An arginine on a helix of the target, a HigA family addiction module antitoxin from Actinomycetes, met the starting nanobody in two ways: it formed a salt bridge with an aspartate and offered a packing surface to a leucine. All structures and outcomes described here were computed, so better and worse refer to predictions and never to measured affinities.

Target sequence: MSDFAPIHPEEILATEFLAPLGINPYKLAQATHLDQTRIGQIIKGQRAVTATTALRLSRALGTSEMFWVNLQSRYDTEVAKESEHADLDSITPLVCAADEVAPTVKVSTKVARKPNLLRHK

Starting nanobody: QVQLVESGGGLVQAGGSLRLSCAASGIDFEAYIMAWYRQDPGKQRALVARISLVGATKYDDSVKGRFTISRDNAKNTVHLQMNSLKPEDTAVYYCNAEDILVRPEYWGQGTQVTVSS

The two are predicted to dock like this:
């Protein structure tokens, strides 16, 4: 578990993208083809970032297509790990994990053909 | 597993140039702030150059105008172009990656740069 609280995606948007690039909410709304009210709510953390909004942010800010979706998913996962730590630690795996993940994977997805788990990356 | 592998170090005469490369694997590279540090004998590691997700750079005053940091997110690499090298630039150079979400750092094993007079 990281010793640092995860940084909220809206803060990352503001500090690592909008501020250094000089992008105000009006300019972001125009570039994403979203109205200013929605952009303002997203920047203030008052509105969820949907998949379509994430794609528009990726296009407007020049990130990879999955950047904003993945960032939100990582944040939610870190928050859940912290809040549910004890219960998660009490789960006994139905499959043997440690020895099976020795080889590779980089970044695994769901559709596993064999029963089990390939750990990642 | 996160790996940062530096290359491009070596021996060069003063006034010469070297280009360091760092190849990253096991991370979502575009979500990392990348940097080069160097360690002089008997000292702690010191920042040489840093590059943000959007390409904003910061340099130590002693290398401004001589060194250029760059990144290639498509290839998961960061580079340090070192020109007009001085004997004082002799050090082990380390690649550093800082995750923007949880802020842990990862380090490479280092590459030696030696500048002879």
């Amino acid at each position: 578990m990281s010793d640092f609280a995860p940084i909220h995606p809206e803060e990352i948007l503001a500090t690592e993208f909008l501020a250094p690039l000089g992008i105000n909410p009006y300019k972001l709304a125009q570039a994403t083809h979203l109205d200013q009210t929605r952009i303002g709510q997203i920047i203030k953390g008052q509105r969820a970032v949907t998949a379509t909004t994430a794609l528009r942010l990726s296009r407007a800010l020049g990130t990879s297509e999955m950047f904003w979706v993945n960032l939100q998913s990582r944040y939610d996962t870190e928050v859940a790990k912290e809040s549910e730590h004890a219960d998660l630690d009490s789960i006994t795996p139905l499959v043997c994990a440690a020895d099976e993940v020795a080889p590779t994977v980089k970044v695994s997805t769901k559709v596993a053909r064999k029963p089990n788990l390939l750990r990642h990356k | 597993q996160v790996q940062l592998v530096e290359s491009g170090g070596g021996l060069v005469q003063a006034g010469g140039s070297l280009r360091l490369s760092c190849a990253a694997s096991g991370i979502d590279f575009e979500a990392y702030i990348m940097a080069w540090y160097r360690q002089d004998p008997g000292k702690q590691r010191a920042l040489v150059a840093r590059i943000s997700l959007v390409g904003a750079t910061k340099y130590d005053d002693s290398v401004k105008g001589r060194f250029t940091i760059s990144r290639d997110n498509a290839k998961n690499t960061v580079h340090l172009q070192m020109n007009s090298l001085k004997p004082e630039d002799t050090a082990v150079y380390y690649c550093n990656a800082e995750d923007i979400l949880v802020r842990p750092e990862y380090w490479g094993q280092g590459t030696q740069v030696t500048v002879s007079s």

Residues are numbered sequentially along each chain, without an antibody numbering scheme. The arginine was the target's Arg74, and its partners were Asp99 and Leu101 in the binder's CDR3 loop. Arg103, in the same loop, paired with the target's Glu16, while CDR1 and CDR2 lay against the target's Phe17, Leu21, Ser64 and Phe67. Each mutant was built on, and compared with, the best design so far, called the baseline.

The first mutant combined A56K in CDR2 with V102L in CDR3. Ala56 had no steady contact, while Val102 rested against the target's Pro6 and Glu78. Following these mutations, the binder was predicted to bind more strongly, and both entered the baseline. Lys56 reached the target's Pro20, and Leu102 kept the valine's partners. Longer side chains may have covered more surface, though neither mutation was tested alone.

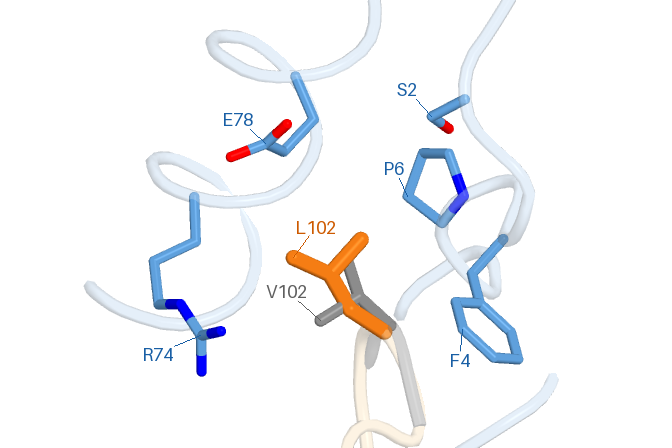
V102L near the target's Pro6, Arg74 and Glu78, with the old side chain in gray, the new one in orange and target residues in blue. In every panel, a dashed line is a polar contact in that particular model; the discussion ignores those that don't recur across predictions.

L102D replaced the new leucine, which lay on the target's Pro6 and Glu78, with aspartate. Predicted binding moved downward, and the leucine stayed. The binder shifted, and Asp102 sat close to Glu78 without the former packing. Repulsion between the carboxylates, added to the loss of nonpolar contact, was the likely cause.

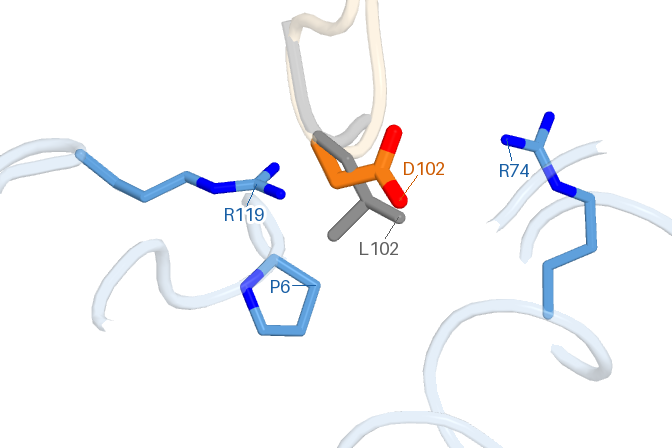
L102D with the target's Pro6, Arg74 and Arg119, the old binder superimposed on the new pose.

L53G removed a CDR2 side chain that nestled against the target's Phe17 and Phe67. The change decreased the computed affinity and was dropped. Gly53 made no lasting contact and the pose moved, although the binder's Leu101 picked up the target's Ile12. Glycine probably left the aromatic patch uncovered, and it may also have loosened the loop.

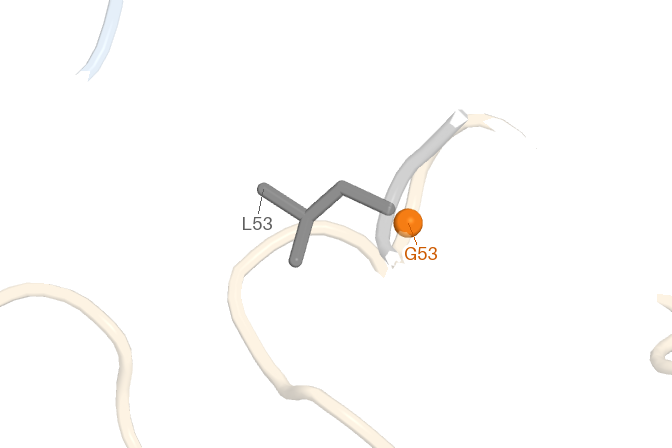
L53G, with the old binder laid onto the new pose and no target residue near enough to draw.

S52D put a negative charge in CDR2, where Ser52 only grazed the target's Glu16. The binding outlook was likely neutral, so the baseline stood. In a shifted pose, Asp52 brushed the target's Pro20 instead. A position so lightly engaged presumably had little to gain or lose.

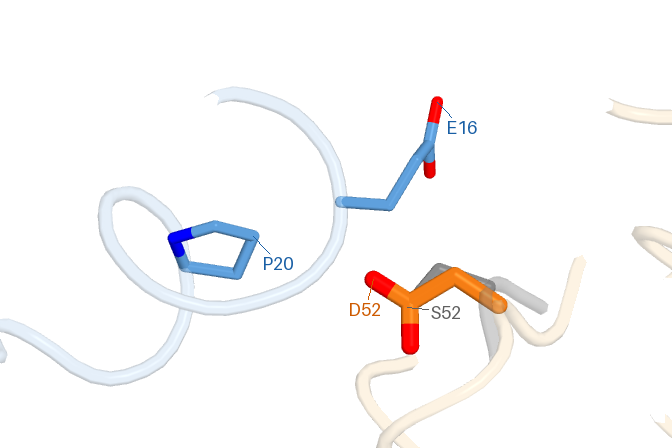
S52D beside the target's Glu16 and Pro20.

G55R in CDR2 came with I100V in CDR3. Gly55 had no stable partner, and Ile100 leaned on the target's Ile12. Against the baseline, this mutant's modelled binding was judged better, and both mutations were carried forward. Val100 touched the target's Ile12 and Glu16, while the neighbouring Leu101 exchanged the target's Pro6 for Ile12. Arg55 found no steady contact. The smaller valine may have let CDR3 settle differently, but a longer-range effect of the arginine's charge could not be excluded.

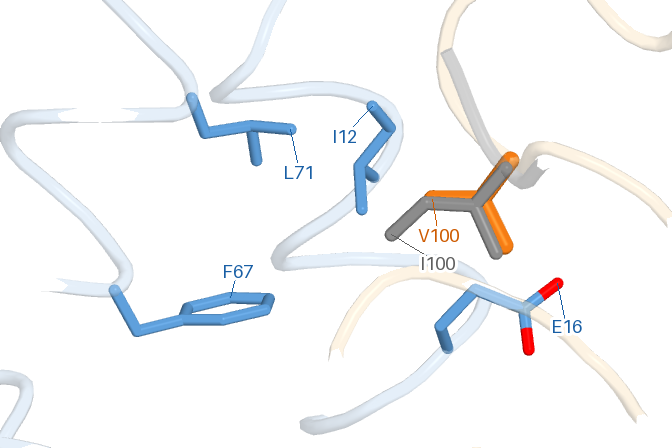
I100V among the target's Ile12, Glu16, Phe67 and Leu71.

L101I and L102W altered adjacent CDR3 residues. Leu101 sat among the target's Ile12, Leu71, Arg74 and Tyr75, its backbone hydrogen-bonded to that of Ile7, and Leu102 covered the target's Pro6 and Glu78. The binder bearing both was expected to hold the target less well than the baseline and was set aside. Ile101 kept the backbone bond and gained Pro6 but lost Ile12 and Tyr75, and the binder's Val100 lost the target's Glu16. Trp102 spread onto the target's Phe4 and Ala5. Isoleucine branches closer to the backbone than leucine and may have fitted the pocket poorly, though the bulky tryptophan could also have been responsible.

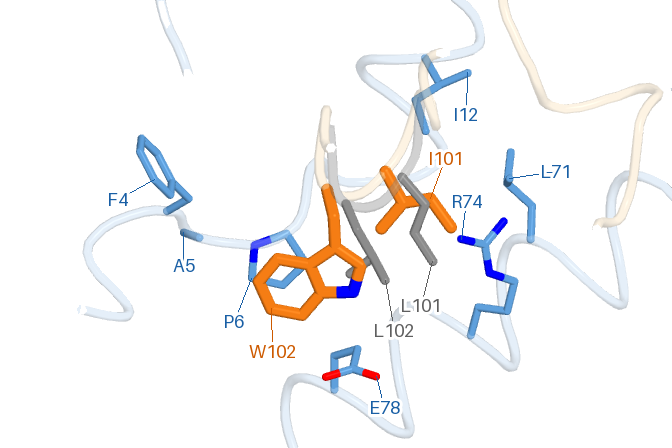
L101I and L102W with the target's Phe4, Pro6, Ile12, Arg74 and Glu78, the old binder overlaid on the new pose.

V100L and P104L introduced two leucines into CDR3. Val100 touched the target's Ile12 and Glu16, whereas Pro104 had no regular contact. Following these mutations, the binder was predicted to bind about as strongly as before, and neither was kept. The pose changed, with Leu100 giving up Ile12 and Leu104 meeting the target's Arg113. The binder's Ala31 and Lys56 also gained packing against the target's Phe67 and Pro20, respectively. Gains and losses may have cancelled.

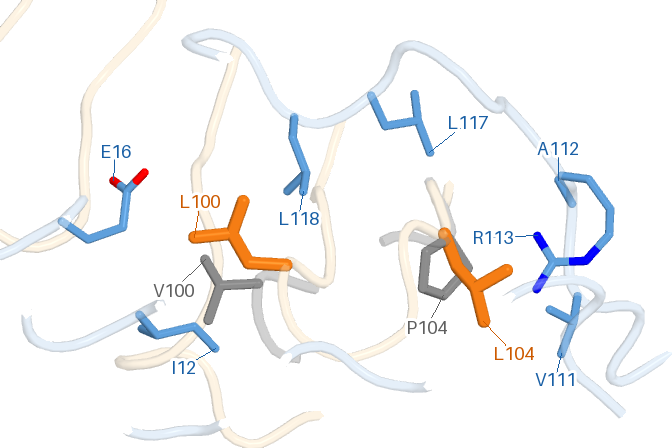
V100L and P104L with the target's Ile12, Glu16 and Arg113, the old binder laid onto the new pose.

Y32L in CDR1 was paired with V54I in CDR2. Tyr32 skimmed the target's Arg74, and Val54 lay against its Phe17 and Leu21. Predicted binding moved in neither direction, leaving the baseline in place. Leu32 had no steady contact, while Ile54 kept the valine's partners and added the target's Pro20. This nonpolar patch seemed to have room for an extra carbon without clearly rewarding it.

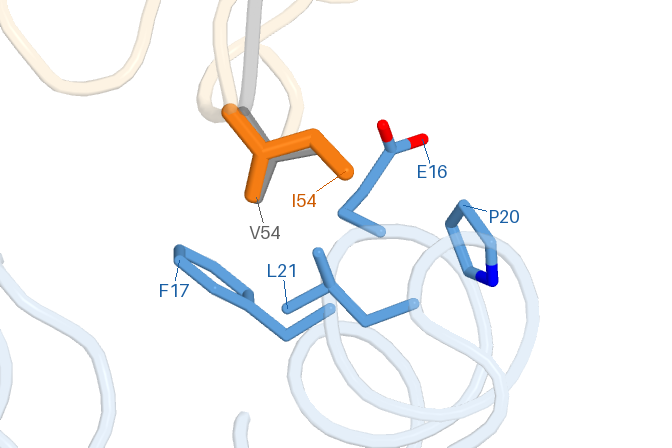
V54I beside the target's Phe17, Pro20 and Leu21.

E30L in CDR1 was combined with L101I. Glu30 packed against the target's Thr63, Ser64 and Phe67 and hydrogen-bonded to the side chain and backbone of Ser64, while Leu101 occupied the pocket beside the target's Tyr75. Together the changes sharply decreased the computed affinity and were discarded. Leu30 lost the hydrogen bonds, Ile101 again lost Tyr75, and the binder's Leu53 traded the target's Phe67 for Glu16. A leucine side chain cannot accept hydrogen bonds, which plausibly explained part of the drop.

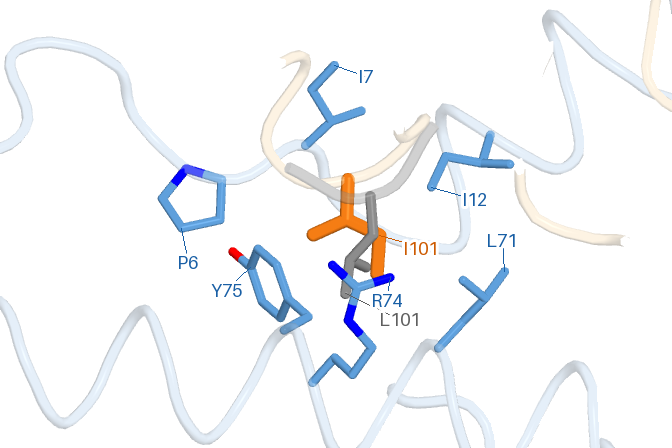
L101I among the target's Ile7, Ile12, Leu71, Arg74 and Tyr75, the old binder superimposed on the new pose.

E30G and L53V shortened both the glutamate bonded to the target's Ser64 and the leucine spanning its Phe17 and Phe67. The predicted binding outlook was strongly negative, and the baseline was retained. Gly30 scarcely reached Phe67, and Val53 held only Phe17. The binder's Ala31 gained contact with Phe67, and its Lys56 packed against the target's Pro20 but lost a hydrogen bond to that residue's backbone. Trimming both side chains probably weakened the hold around Ser64 and Phe67.

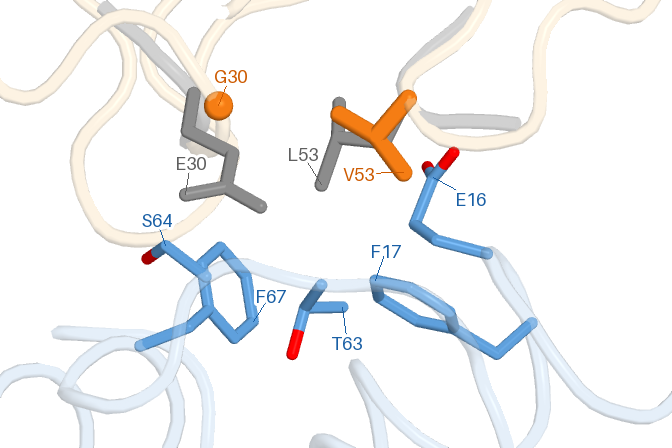
E30G and L53V with the target's Phe17, Thr63, Ser64 and Phe67.

I33M in CDR1 accompanied L102I. Ile33 lay at the fringe of the target's Glu16, and Leu102 rested on its Pro6 and Glu78. Compared with the baseline, modelled binding was judged worse, so neither mutation was adopted. Both new residues kept the same partners, and the binder's Lys56 gained packing against the target's Pro20. The contacts did not explain this result.

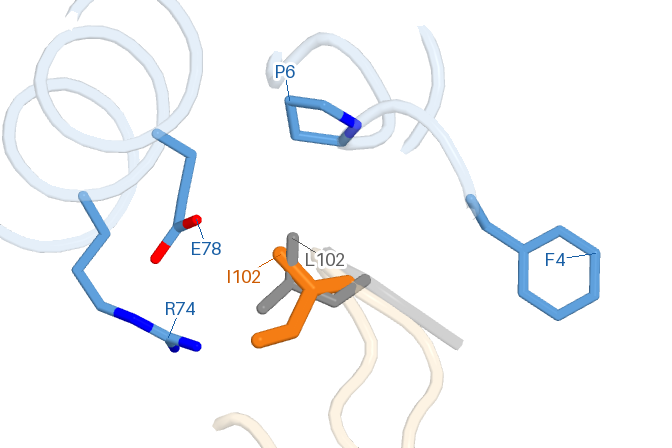
L102I near the target's Phe4, Pro6, Arg74 and Glu78.

V54T and L101Q made two nonpolar positions polar. Val54 touched the target's Phe17 and Leu21, and Leu101 its Ile12, Leu71, Arg74 and Tyr75. This mutant was expected to stick less well than the baseline and was not kept. Thr54 retained its partners, while Gln101 added hydrogen bonds to the backbones of the target's Ile7 and Leu71 but lost Tyr75. In the shifted pose, Leu102 reached the target's Arg74 and Glu30 left its Thr63. Burying polar groups means stripping water from them, a cost the new bonds may not have repaid.

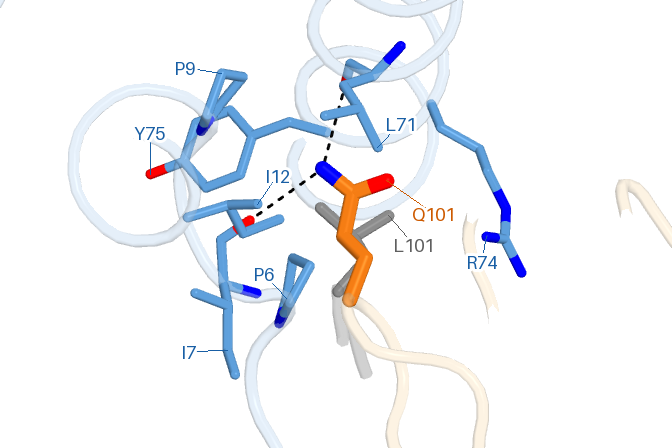
L101Q among the target's Ile7, Ile12, Leu71, Arg74 and Tyr75.

E30L and L102K removed the carboxylate bonded to the target's Ser64 and placed a positive charge where leucine had met its Pro6 and Glu78. Following these mutations, the binder was predicted to bind far more weakly, and the baseline stood. The complex could not be modelled with confidence, so no new contacts could be assigned, including any pairing of Lys102 with Glu78.

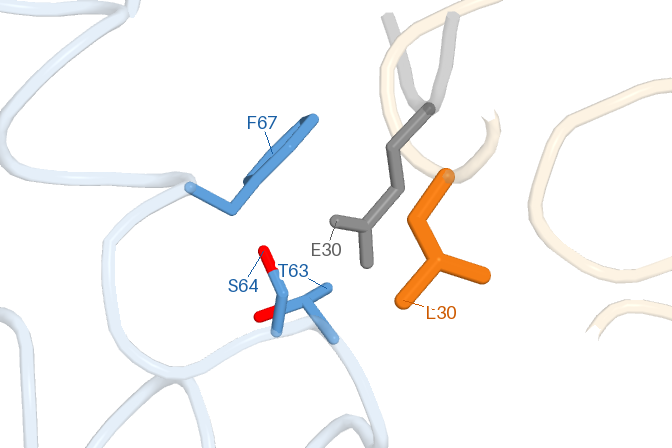
E30L with the target's Thr63, Ser64 and Phe67.

E30F, on its own, substituted an aromatic ring for the glutamate lying against the target's Thr63, Ser64 and Phe67. Predicted binding went steeply downward, and the glutamate stayed. Phe30 still touched Thr63 and Phe67 but lost all contact with Ser64, while the binder's Leu101 gained the target's Pro6. Because this mutation was isolated, it suggested more directly that packing at position 30 could not replace the hydrogen bonds.

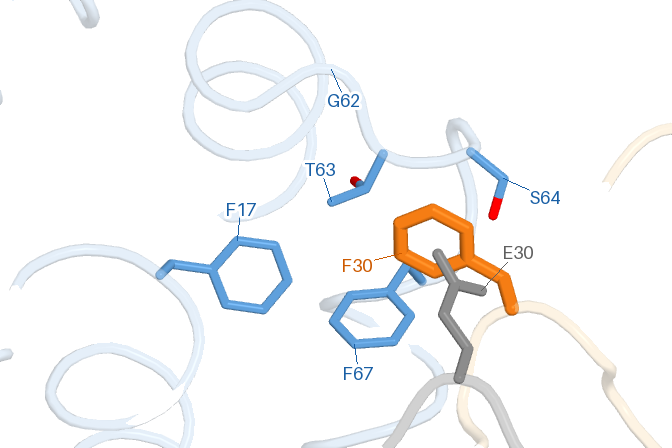
E30F beside the target's Thr63, Ser64 and Phe67.

P104R replaced a CDR3 proline that had no steady contact with the target. The change increased the computed affinity and joined the baseline. Arg104 had no steady partner either, but the binder's Lys56 and Leu101 gained packing against the target's Pro20 and Pro6, respectively. The benefit may have been indirect, through the added charge or a change in loop shape. Removing this proline had brought no net gain when P104L accompanied V100L.

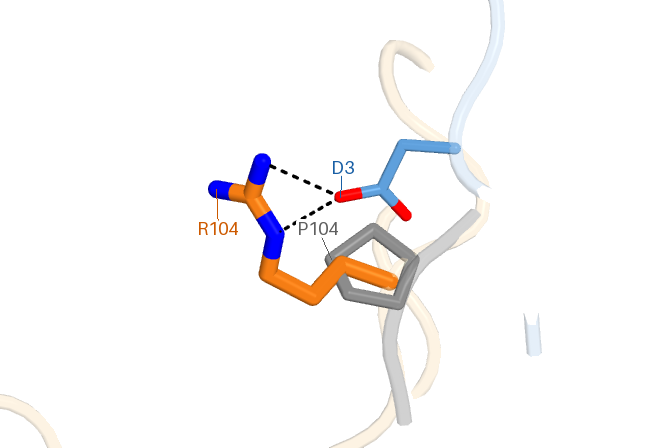
P104R with the target's Asp3, the old binder overlaid on the new pose.

L53F enlarged the CDR2 leucine that bridged the target's Phe17 and Phe67. The binding outlook was likely negative, and the leucine was retained. Phe53 lay on the target's Glu16 and Phe17, having lost Phe67. The binder shifted, and its Glu30, Val100 and Leu101 lost the target's Thr63, Glu16 and Pro6, respectively. Taken with L53G, this suggested a site that suited leucine's size and shape better than either extreme.

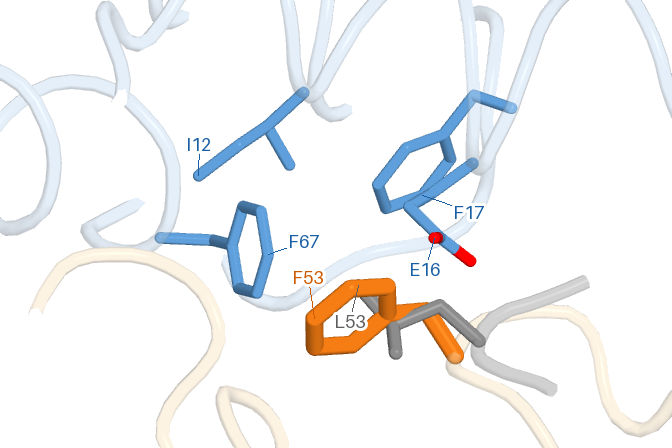
L53F among the target's Ile12, Glu16, Phe17 and Phe67.

E30D and L101P shortened the acid bonded to the target's Ser64 and replaced the leucine that now touched its Pro6, Ile12, Leu71, Arg74 and Tyr75. Modelled binding was judged far worse than that of the baseline, and both were dropped. In an altered pose, Asp30 bonded to the side chain of Ser64 but not its backbone. Pro101 kept the backbone bond to the target's Ile7 but lost Pro6 and Tyr75, and Leu53 slid from the target's Phe67 to Glu16. Both replacements may have lacked reach, and proline could also have distorted the loop.

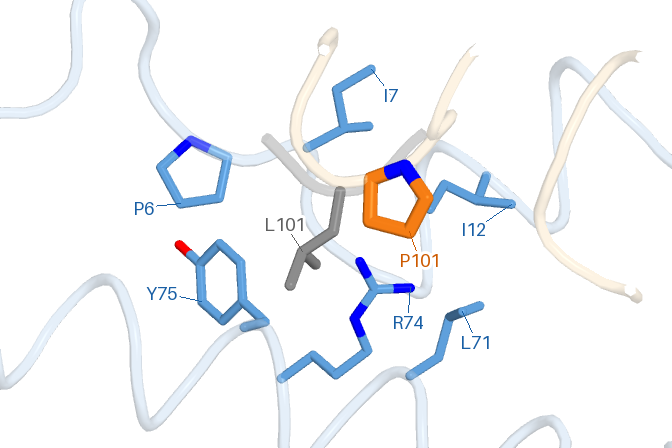
L101P with the target's Pro6, Ile7, Leu71, Arg74 and Tyr75.

E30G and L101I changed the same glutamate at the target's Ser64 and the same leucine beside its Tyr75. The binder bearing them was expected to stick less well than the baseline, which stayed as it was. Gly30 made only glancing contact with the target's Phe67, and Ile101 kept its backbone bond but lost the target's Ile12 and Tyr75. Missing hydrogen bonds and a less completely filled pocket were plausible causes, though their shares could not be separated.

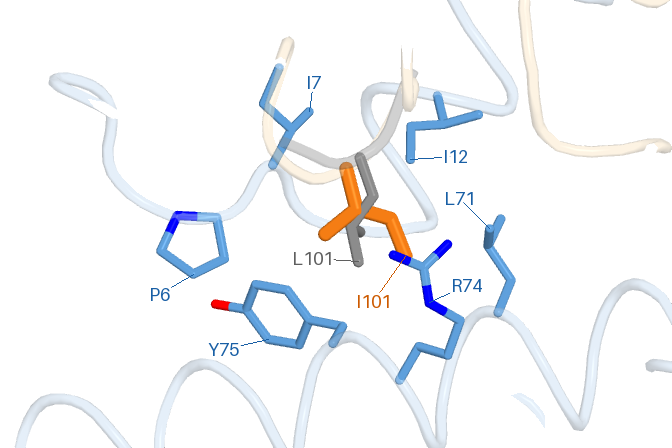
L101I with the target's Pro6, Ile7, Ile12, Leu71, Arg74 and Tyr75.

The best design overall carried G55R, A56K, I100V, V102L and P104R. It was predicted to bind far better than the starting nanobody, and its interface was modelled with confidence.

Final nanobody: QVQLVESGGGLVQAGGSLRLSCAASGIDFEAYIMAWYRQDPGKQRALVARISLVRKTKYDDSVKGRFTISRDNAKNTVHLQMNSLKPEDTAVYYCNAEDVLLRREYWGQGTQVTVSS

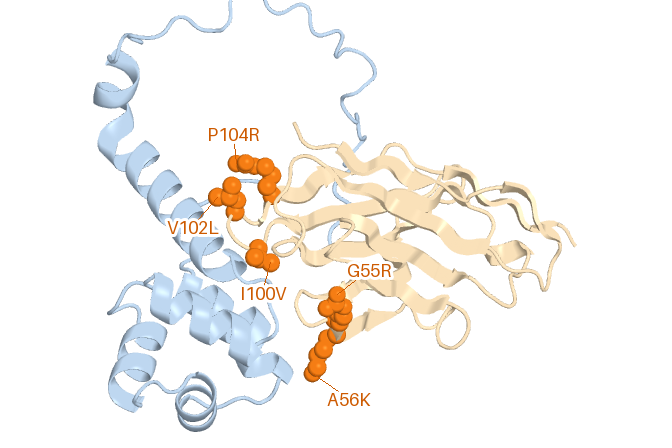
The whole final complex, with the target in pale blue, the binder in pale orange and the side chains that differ from the start as orange spheres.

The predictions favored a binder with glutamate at position 30, long enough to hydrogen-bond to both the side chain and backbone of the target's Ser64. In CDR2 they favored leucine at 53 across the target's Phe17 and Phe67, a small aliphatic residue at 54 against its Phe17 and Leu21, and lysine at 56 beside its Pro20. In CDR3 the preferred arrangement had valine at 100 on the target's Ile12 and Glu16, leucine at 101 reaching its Tyr75 while bonded to the backbone of Ile7, and leucine at 102 over its Pro6 and Glu78. The binder's Asp99 and Arg103 formed salt bridges with the target's Arg74 and Glu16 but were never varied. Every improving mutant also added a positive charge at a position that had lacked steady contact, although only P104R was tested alone.

The changes to avoid, on the evidence of single mutations, were an aromatic ring at 30, glycine or phenylalanine at 53, and an acid at 102 next to the target's Glu78. Every mutant that replaced Glu30 or Leu101 was predicted to bind more weakly, though Leu101 was only ever changed together with another residue.